The target is a BON domain-containing protein.

Target sequence: MFPLTPWAYPAERYYYGWWGQPVTIEPTDGEIKSRIVDQLRGNPHTKDSDIKVDVKQHVVILGGEVPSWVAKRAAGDDAWDTEGVVDVSNQLQIRQDA

Starting nanobody, numbered sequentially along the chain: QVQLQESGGGLVQAGGSLRLSCAVSGSGFSDLNVDWYRQAPGKQRELVASLYRSGRTNYADSVKGRFTITRDNAKNTVYLQMNSLKPEDTAVYYCHADLVYYYDFDNDNHYWGQGTQVTVSS

Computed backbone of the complex, before any changes:
């Protein structure tokens, strides 16, 4: 006869919660895009640049212009640091002012 | 999608002023770069002023010091204040916008209004 208390509490409640979850909880392309945009808006190296972000099948595409290599690198790093990203195509151009 | 509607054009005497409005409907106003272009009869469309999402502005040499581009986020509207108008400023003025951040490289992310006529008489 199994002890009722140890198996009734954690097994049953844990079992329903665990089995009711999706097998994989991967972010969508839209969620990845939104997270990257939030990072770029808060990053001192990129917040004043007009960076275009698209995500297709977890591949991030960055376009537009930045003022420096430091800014281009920072944008790429923010994209790579985002959960679910498989690859980053960093197509940012460095602005030539004169 | 984003829709643009210009207003504020008309007939004005040289030396006068007009304010053009570009009302933006749809989502994403805060994520747009907005430009004003103009096209005089028989001439190519030319860029007049740009207002980047960051707040940075740019002006054509022919209008620097006379025109000012601004936006009102509460009204989702971009303005072009045109002062010291000259007959050479006579044209159809077009509002143009493009998306920043939430971009889709497989689609057109550029939006145009239908234009508003500005006529400056001597």
């Amino acid at each position: 006869m199994f002890p009722l208390t140890p198996w009734a509490y954690p097994a049953e409640r844990y079992y329903y919660g665990w089995w009711g979850q999706p097998v994989t909880i991967e972010p969508t392309d839209g969620e990845i895009k939104s997270r990257i945009v939030d990072q770029l808006r808060g990053n001192p190296h990129t917040k004043d640049s007009d960076i275009k972000v698209d995500v297709k099948q977890h591949v991030v595409i960055l376009g537009g212009e930045v003022p420096s290599w430091v800014a281009k690198r920072a944008a790429g790093d923010d994209a790579w640091d985002t959960e679910g990203v498989v690859d980053v195509s960093n197509q940012l151009q460095i602005r030539q002012d004169a | 999608q984003v829709q643009l509607q210009e207003s504020g054009g008309g007939l004005v005497q040289a030396g006068g002023s007009l304010r053009l409005s570009c009302a933006v409907s749809g989502s994403g106003f805060s994520d747009l770069n907005v430009d004003w272009y103009r096209q005089a009869p028989g001439k190519q469309r030319e860029l007049v002023a740009s207002l980047y999402r960051s707040g940075r502005t740019n002006y054509a040499d022919s209008v620097k010091g006379r025109f000012t581009i601004t936006r009102d986020n509460a009204k989702n509207t971009v303005y072009l204040q045109m002062n010291s108008l000259k007959p050479e400023d006579t044209a159809v003025y077009y509002c143009h916008a493009d998306l920043v951040y939430y971009y889709d490289f497989d689609n057109d992310n550029h939006y145009w209004g239908q234009g508003t006529q500005v006529t400056v008489s001597s």

All structures and outcomes here are computational predictions judged at the binding interface, not measurements.

The first candidate makes two substitutions in the nanobody's CDR3, Asp98Thr and Phe105Tyr. Asp98 forms a salt bridge with the target's Lys52, while Phe105 rests against its Asp54 and Ile61 and hydrogen-bonds to Asp54 through the backbone. The candidate scores below the starting design, which remains the running best. No reliable pose emerges, so the lost charge and the added hydroxyl are both only suspects.

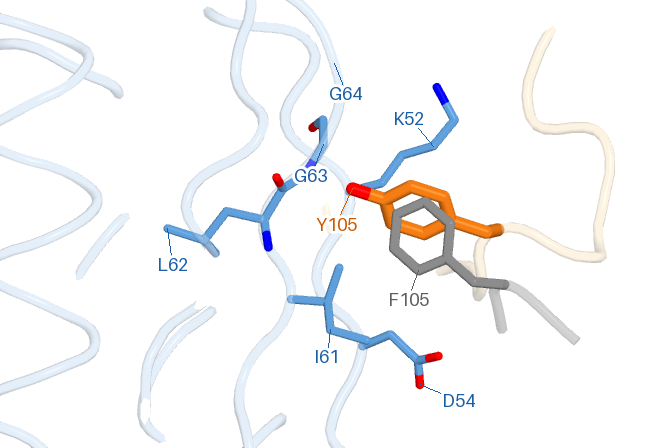
Phe105Tyr near the target's Lys52, Asp54 and Ile61, with the old side chain gray, the new one orange and target residues blue. Each close-up shows one of several predicted models, with close polar atoms joined by dashes; the text counts only contacts that most of the models share.

Arg53Gln changes a CDR2 residue that hydrogen-bonds to the backbone of the target's Lys47 and Ser49. It is predicted to destabilize the complex and is dropped. The pose is uncertain, but a shorter, neutral side chain may serve this loop less well than arginine.

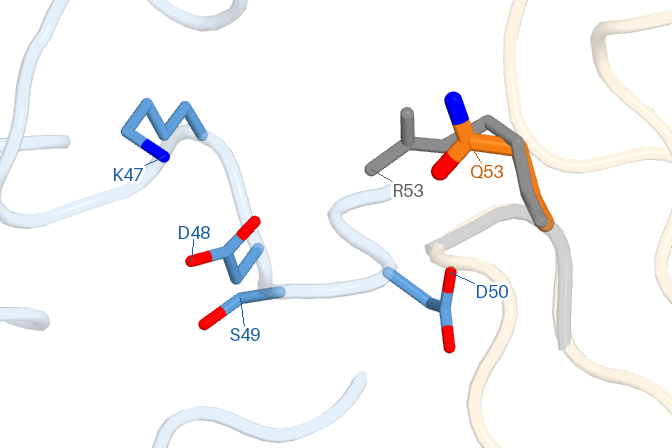
Arg53Gln, laid onto the earlier pose, beside the target's Lys47, Asp48, Ser49 and Asp50.

Next come Arg56Asn, Tyr101Arg and Asp106Gly. In CDR2, Arg56 lies near the target's like-charged Arg95. Tyr101 contacts Val37 and Arg41 on the target's helix and pairs its backbone with Ile51 and Val53, and Asp106 forms a salt bridge with the target's Lys56. Together the substitutions score below the running best, with no dependable pose. Any relief from repulsion may be outweighed by losing an aromatic ring and a salt bridge.

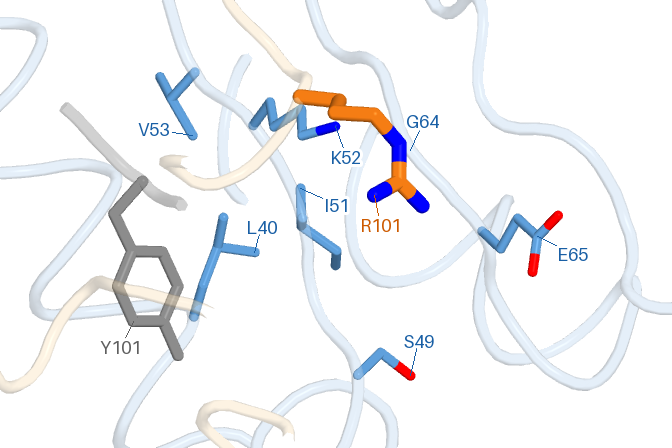
Tyr101Arg, laid onto the earlier pose, with the target's Leu40, Ile51, Lys52 and Val53.

Another candidate combines Tyr52Lys, Tyr101Trp and Tyr103Val. Tyr52, in CDR2, leans on the target's Asp50, and Tyr101 sits against the target's helix. Tyr103 touches the target's Lys52 and makes backbone hydrogen bonds to its Lys33 and Val53. This set is predicted to stabilize the complex and becomes the running best.

Trp101 keeps the backbone pairing and extends its packing to the target's Leu40 and Ile51, suggesting that the larger ring fills a hydrophobic patch more fully. Val103 preserves the tyrosine's contacts with a side chain that favors strand geometry. The nanobody's new Lys52 only grazes Asp50. Tryptophan is the most plausible contributor, though it is not tested alone.

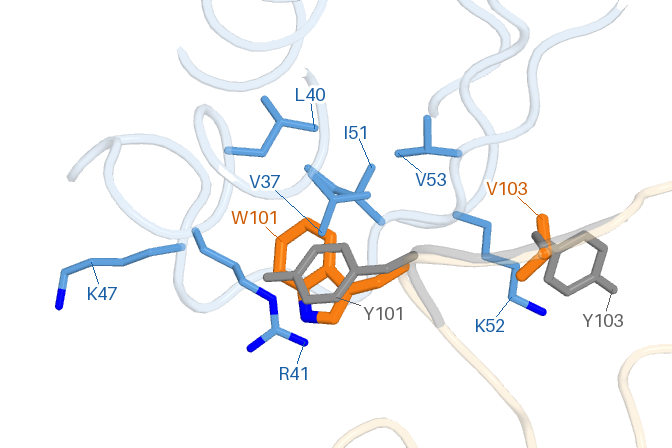
Tyr101Trp and Tyr103Val among the target's Val37, Leu40, Arg41, Ile51, Lys52 and Val53.

Arg53His and Asp98Glu follow. In the running best, Arg53 bonds to the backbone of the target's Ser49 and forms a salt bridge with its Asp50, while Asp98 pairs with the target's Lys52. The candidate scores above the running best, and both substitutions are carried forward. His53 keeps the Ser49 bond but gives up the salt bridge. Glu98 retains its charge pair and also packs against that lysine, so its extra reach may account for the gain.

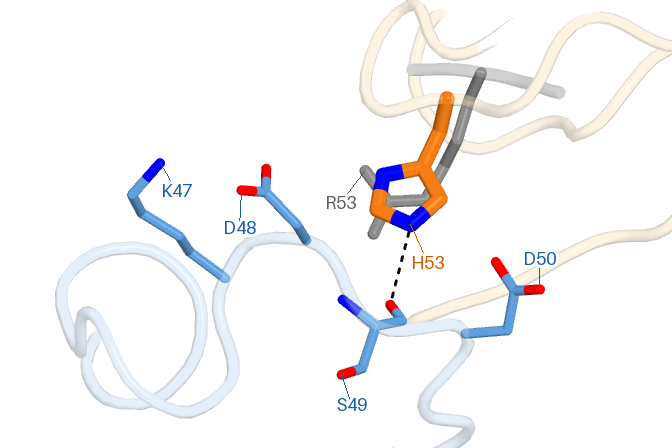
Arg53His beside the target loop formed by Lys47, Asp48, Ser49 and Asp50.

Val103Phe alters the residue that touches the target's Lys52 and bonds through its backbone to Lys33 and Val53. The prediction is a less stable complex, so valine stays. Phenylalanine makes the same contacts, which therefore do not explain the loss. Valine's preference for an extended backbone is one possibility.

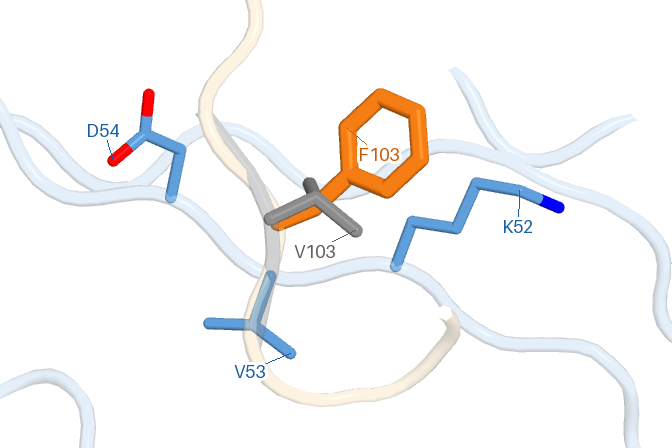
Val103Phe next to the target's Lys52, Val53 and Asp54.

Trp101Tyr is paired with Asp104Arg. Trp101 contacts the target's Val37, Leu40, Arg41, Lys47 and Ile51, and Asp104 forms a salt bridge with the target's Lys56 while lying near its like-charged Asp54. The pair scores far below the running best. Tyr101 keeps the backbone bonds but packs only against Val37 and Arg41, and Arg104 puts a positive charge beside Lys56. Reduced packing and repulsion probably both contribute.

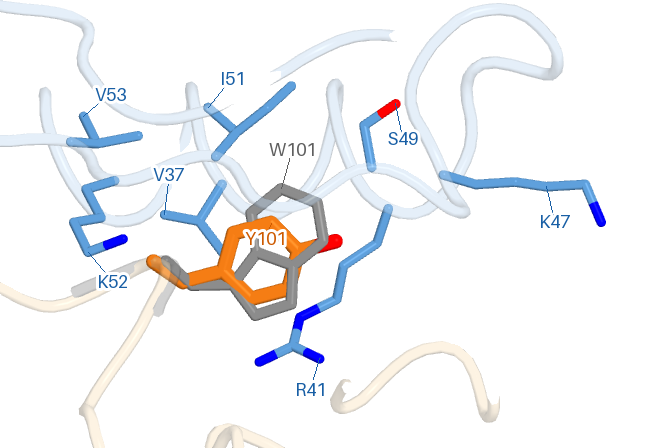
Trp101Tyr with the target's Val37, Arg41, Lys47, Ile51 and Val53.

The next candidate carries Asn33Glu, Asp104Leu and Phe105Asp. Asn33, in CDR1, hydrogen-bonds to the target's Asp50. Asp104 pairs with the target's Lys56, and Phe105 lies across its Lys52, Asp54 and Ile61. These changes are predicted to destabilize the complex greatly and are discarded. Neither Leu104 nor Asp105 holds a lasting contact, which suggests that this end of CDR3 lets go. Glu33 gains a salt bridge with the target's Lys52 but sits close to the negative Asp50.

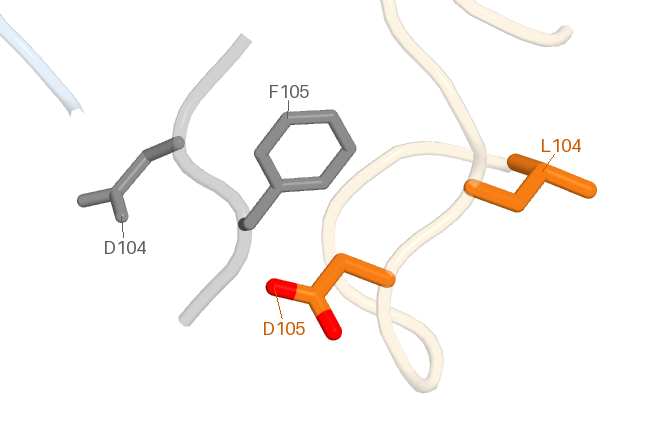
Phe105Asp and Asp104Leu, with the old binder laid onto the new pose and no target residue near enough to draw.

Val103Phe returns with Asp106Glu. Val103 pairs with the target's strand at Val53, and Asp106 forms a salt bridge with the target's Lys56. The result scores below the running best. Phe103 keeps the valine's contacts, and Glu106 keeps the salt bridge and adds packing on Lys56, but Phe105 loses touch with the target's Lys52. Since Val103Phe is unfavorable alone, this says little against glutamate at 106.

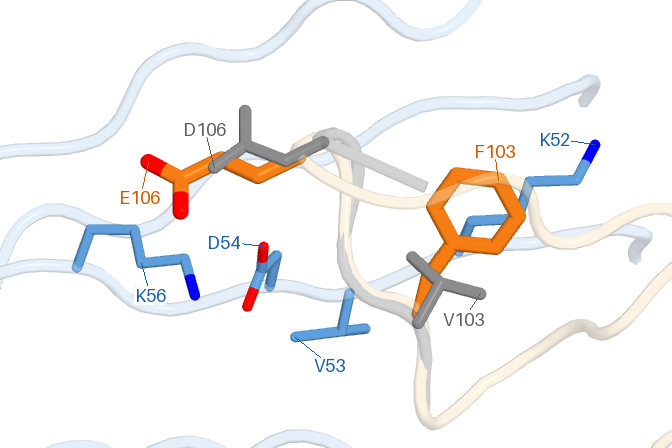
Val103Phe and Asp106Glu along the target's Lys52, Val53, Asp54 and Lys56.

Val100Pro and Phe105Leu are tried together. Val100 brushes the target's Asp50, Ile51 and Lys52, while Phe105 covers its Lys52, Asp54 and Ile61. A large destabilization is predicted, and no trustworthy pose is found. Proline could distort the backbone just before the strand pairing, and leucine lacks the flat face of the ring, but the effects cannot be separated.

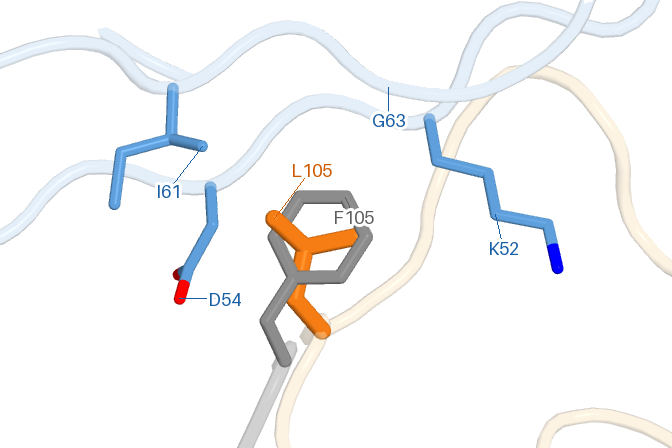
Phe105Leu near the target's Lys52, Asp54, Ile61 and Gly63.

Asn33Ile replaces the CDR1 residue that hydrogen-bonds to the target's Asp50. On its own it scores above the running best and takes its place. Ile33 packs against Asp50, and the nanobody's His53 trades its bond to the target's Ser49 for hydrogen bonds and packing with Asp50. The nanobody's Lys52 loses a salt bridge to that aspartate. A snug, uncharged neighbor seems to suit Asp50, provided another residue supplies its hydrogen bonds.

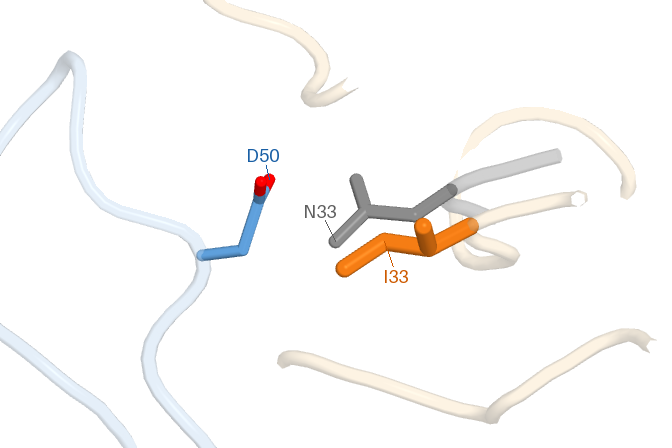
Asn33Ile beside the target's Asp50.

Trp101Tyr and Val103Tyr restore the starting tyrosines. Trp101 packs against the target's Val37, Leu40, Arg41 and Ile51, and Val103 touches its Lys52. The candidate scores far below the running best. The backbone bonds survive, and Tyr101 adds a hydrogen bond to the backbone of the target's Ser49, but it no longer packs on Leu40 or Ile51. Phe105 also loses its contact with the target's Lys52. This fits a preference for a large ring at 101 and a compact residue at 103.

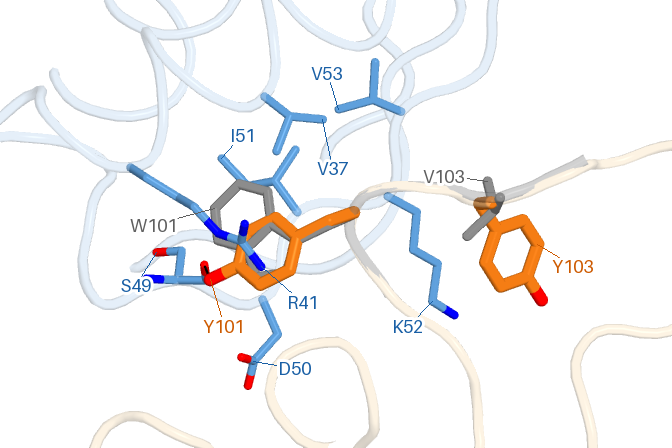
Trp101Tyr and Val103Tyr with the target's Val37, Arg41, Ser49, Ile51, Lys52 and Val53.

Another candidate introduces Tyr102His and Asp104Asn. Tyr102 lies on the target's helix at Lys33, Ser34 and Val37, and Asp104 sits between the attraction of the target's Lys56 and the repulsion of its Asp54. The substitutions are predicted to stabilize the complex, and both join the running best. His102 still contacts Lys33 and Val37, and Trp101 now also touches the target's Asp50. Asn104 hydrogen-bonds to Lys56 without bringing a negative charge near Asp54, a plausible source of the gain, although histidine may share the credit.

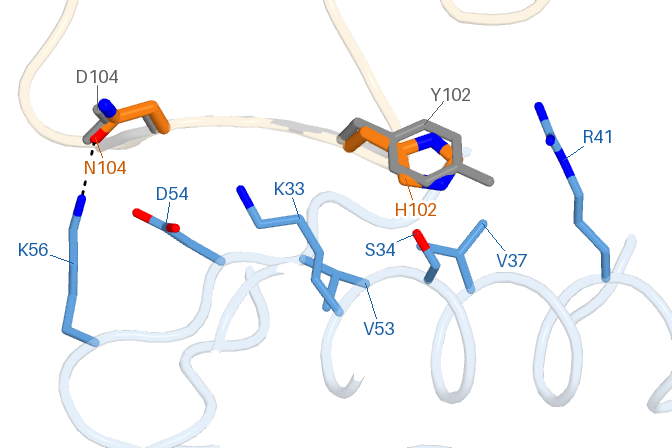
Tyr102His and Asp104Asn near the target's Lys33, Ser34, Val37, Asp54 and Lys56.

His53Arg and His102Tyr reverse two earlier changes. His53 packs against and hydrogen-bonds to the target's Asp50, and His102 rests on its Lys33 and Val37. The reversal scores below the running best, so the histidines stay. Arg53 gains a salt bridge with Asp50 and bonds to the backbone of the target's Lys47 and Ser49, while Tyr102 matches the histidine's contacts. Trp101 loses its contact with Asp50, but the contacts offer no clear explanation.

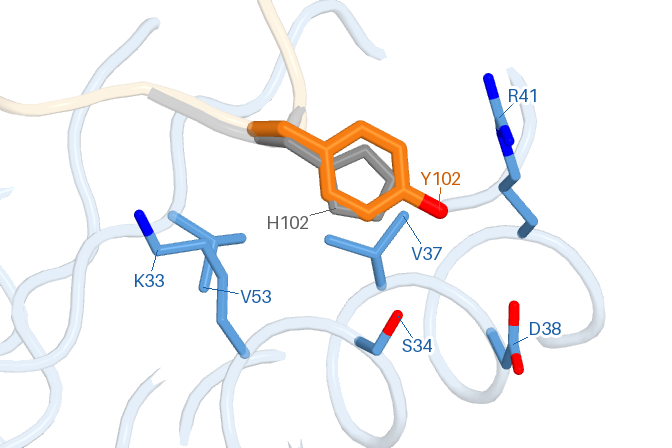
His102Tyr against the target's Lys33, Ser34, Val37 and Arg41.

Ser54Leu is combined with Phe105Met. Ser54, in CDR2, touches the target's Asp48, and Phe105 spans its Lys52, Asp54 and Ile61. The pair is predicted to destabilize the complex sharply and yields no credible pose. Leucine may crowd the aspartate, and flexible methionine may be a poor stand-in for a rigid ring.

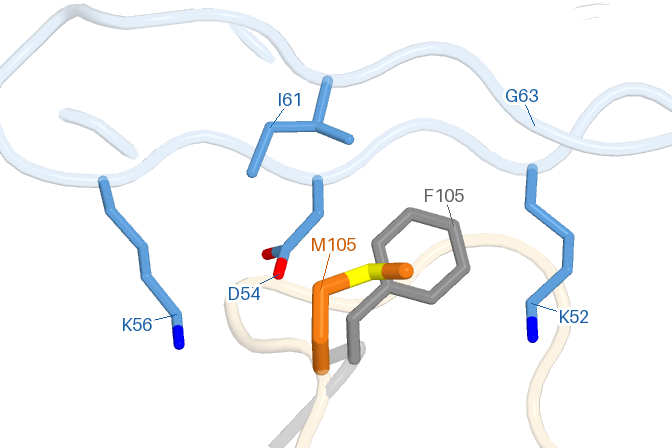
Phe105Met near the target's Lys52, Asp54, Lys56 and Ile61.

Ser30Arg, Arg56Leu and Asn104Tyr span all three CDRs. Ser30 makes a backbone hydrogen bond to the target's Arg41, Arg56 lies near its Arg95, and Asn104 bonds to its Lys56. This candidate scores far below the running best, and its pose is unresolved. Arg30 might be repelled by Arg41, and Tyr104 might be too bulky, but neither idea is tested separately.

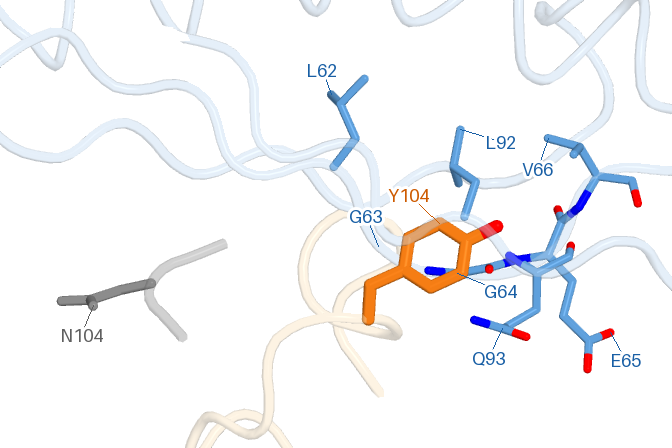
Asn104Tyr, laid onto the earlier pose, with the target's Leu62, Gly63, Gly64 and Glu65.

The best design overall carries Asn33Ile, Tyr52Lys, Arg53His, Asp98Glu, Tyr101Trp, Tyr102His, Tyr103Val and Asp104Asn. It scores far above the starting nanobody, and its interface is predicted with confidence.

Final sequence: QVQLQESGGGLVQAGGSLRLSCAVSGSGFSDLIVDWYRQAPGKQRELVASLKHSGRTNYADSVKGRFTITRDNAKNTVYLQMNSLKPEDTAVYYCHAELVWHVNFDNDNHYWGQGTQVTVSS

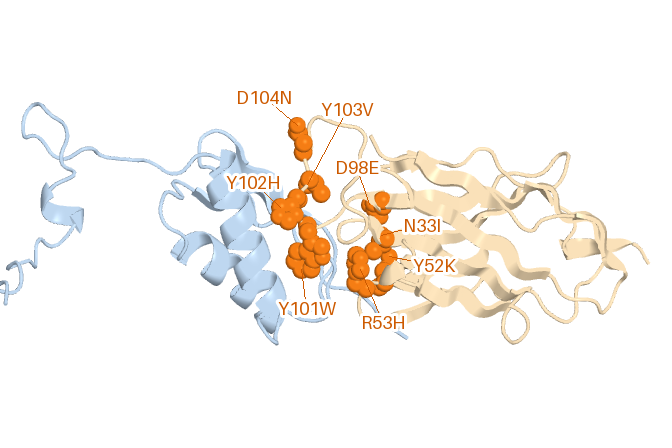
The whole final complex, with the target pale blue, the nanobody pale orange and side chains that differ from the start as orange spheres.

The predictions favor a CDR3 that pairs its backbone with the target's Ile51 and Val53 through positions 101 and 103. Tryptophan at 101 reaches the target's Val37, Leu40, Arg41 and Ile51, and compact valine suits 103. Phenylalanine at 105 covers the target's Lys52, Asp54 and Ile61. Every candidate replacing it scores lower, though each also carries other substitutions.

Around this core, the favored design meets the target's Arg41, Lys52 and Lys56 with acidic residues at 31, 98 and 106. It places neutral, polar asparagine at 104, histidine at 102 against the helix, and isoleucine at 33 with histidine at 53 around the target's Asp50.

The predictions argue against aromatic residues at 103 and glutamine in place of arginine at 53. With less certainty, because they appear only in combinations, they also disfavor tyrosine or arginine at 101, proline at 100, large side chains at 104, and new charges beside like charges on the target.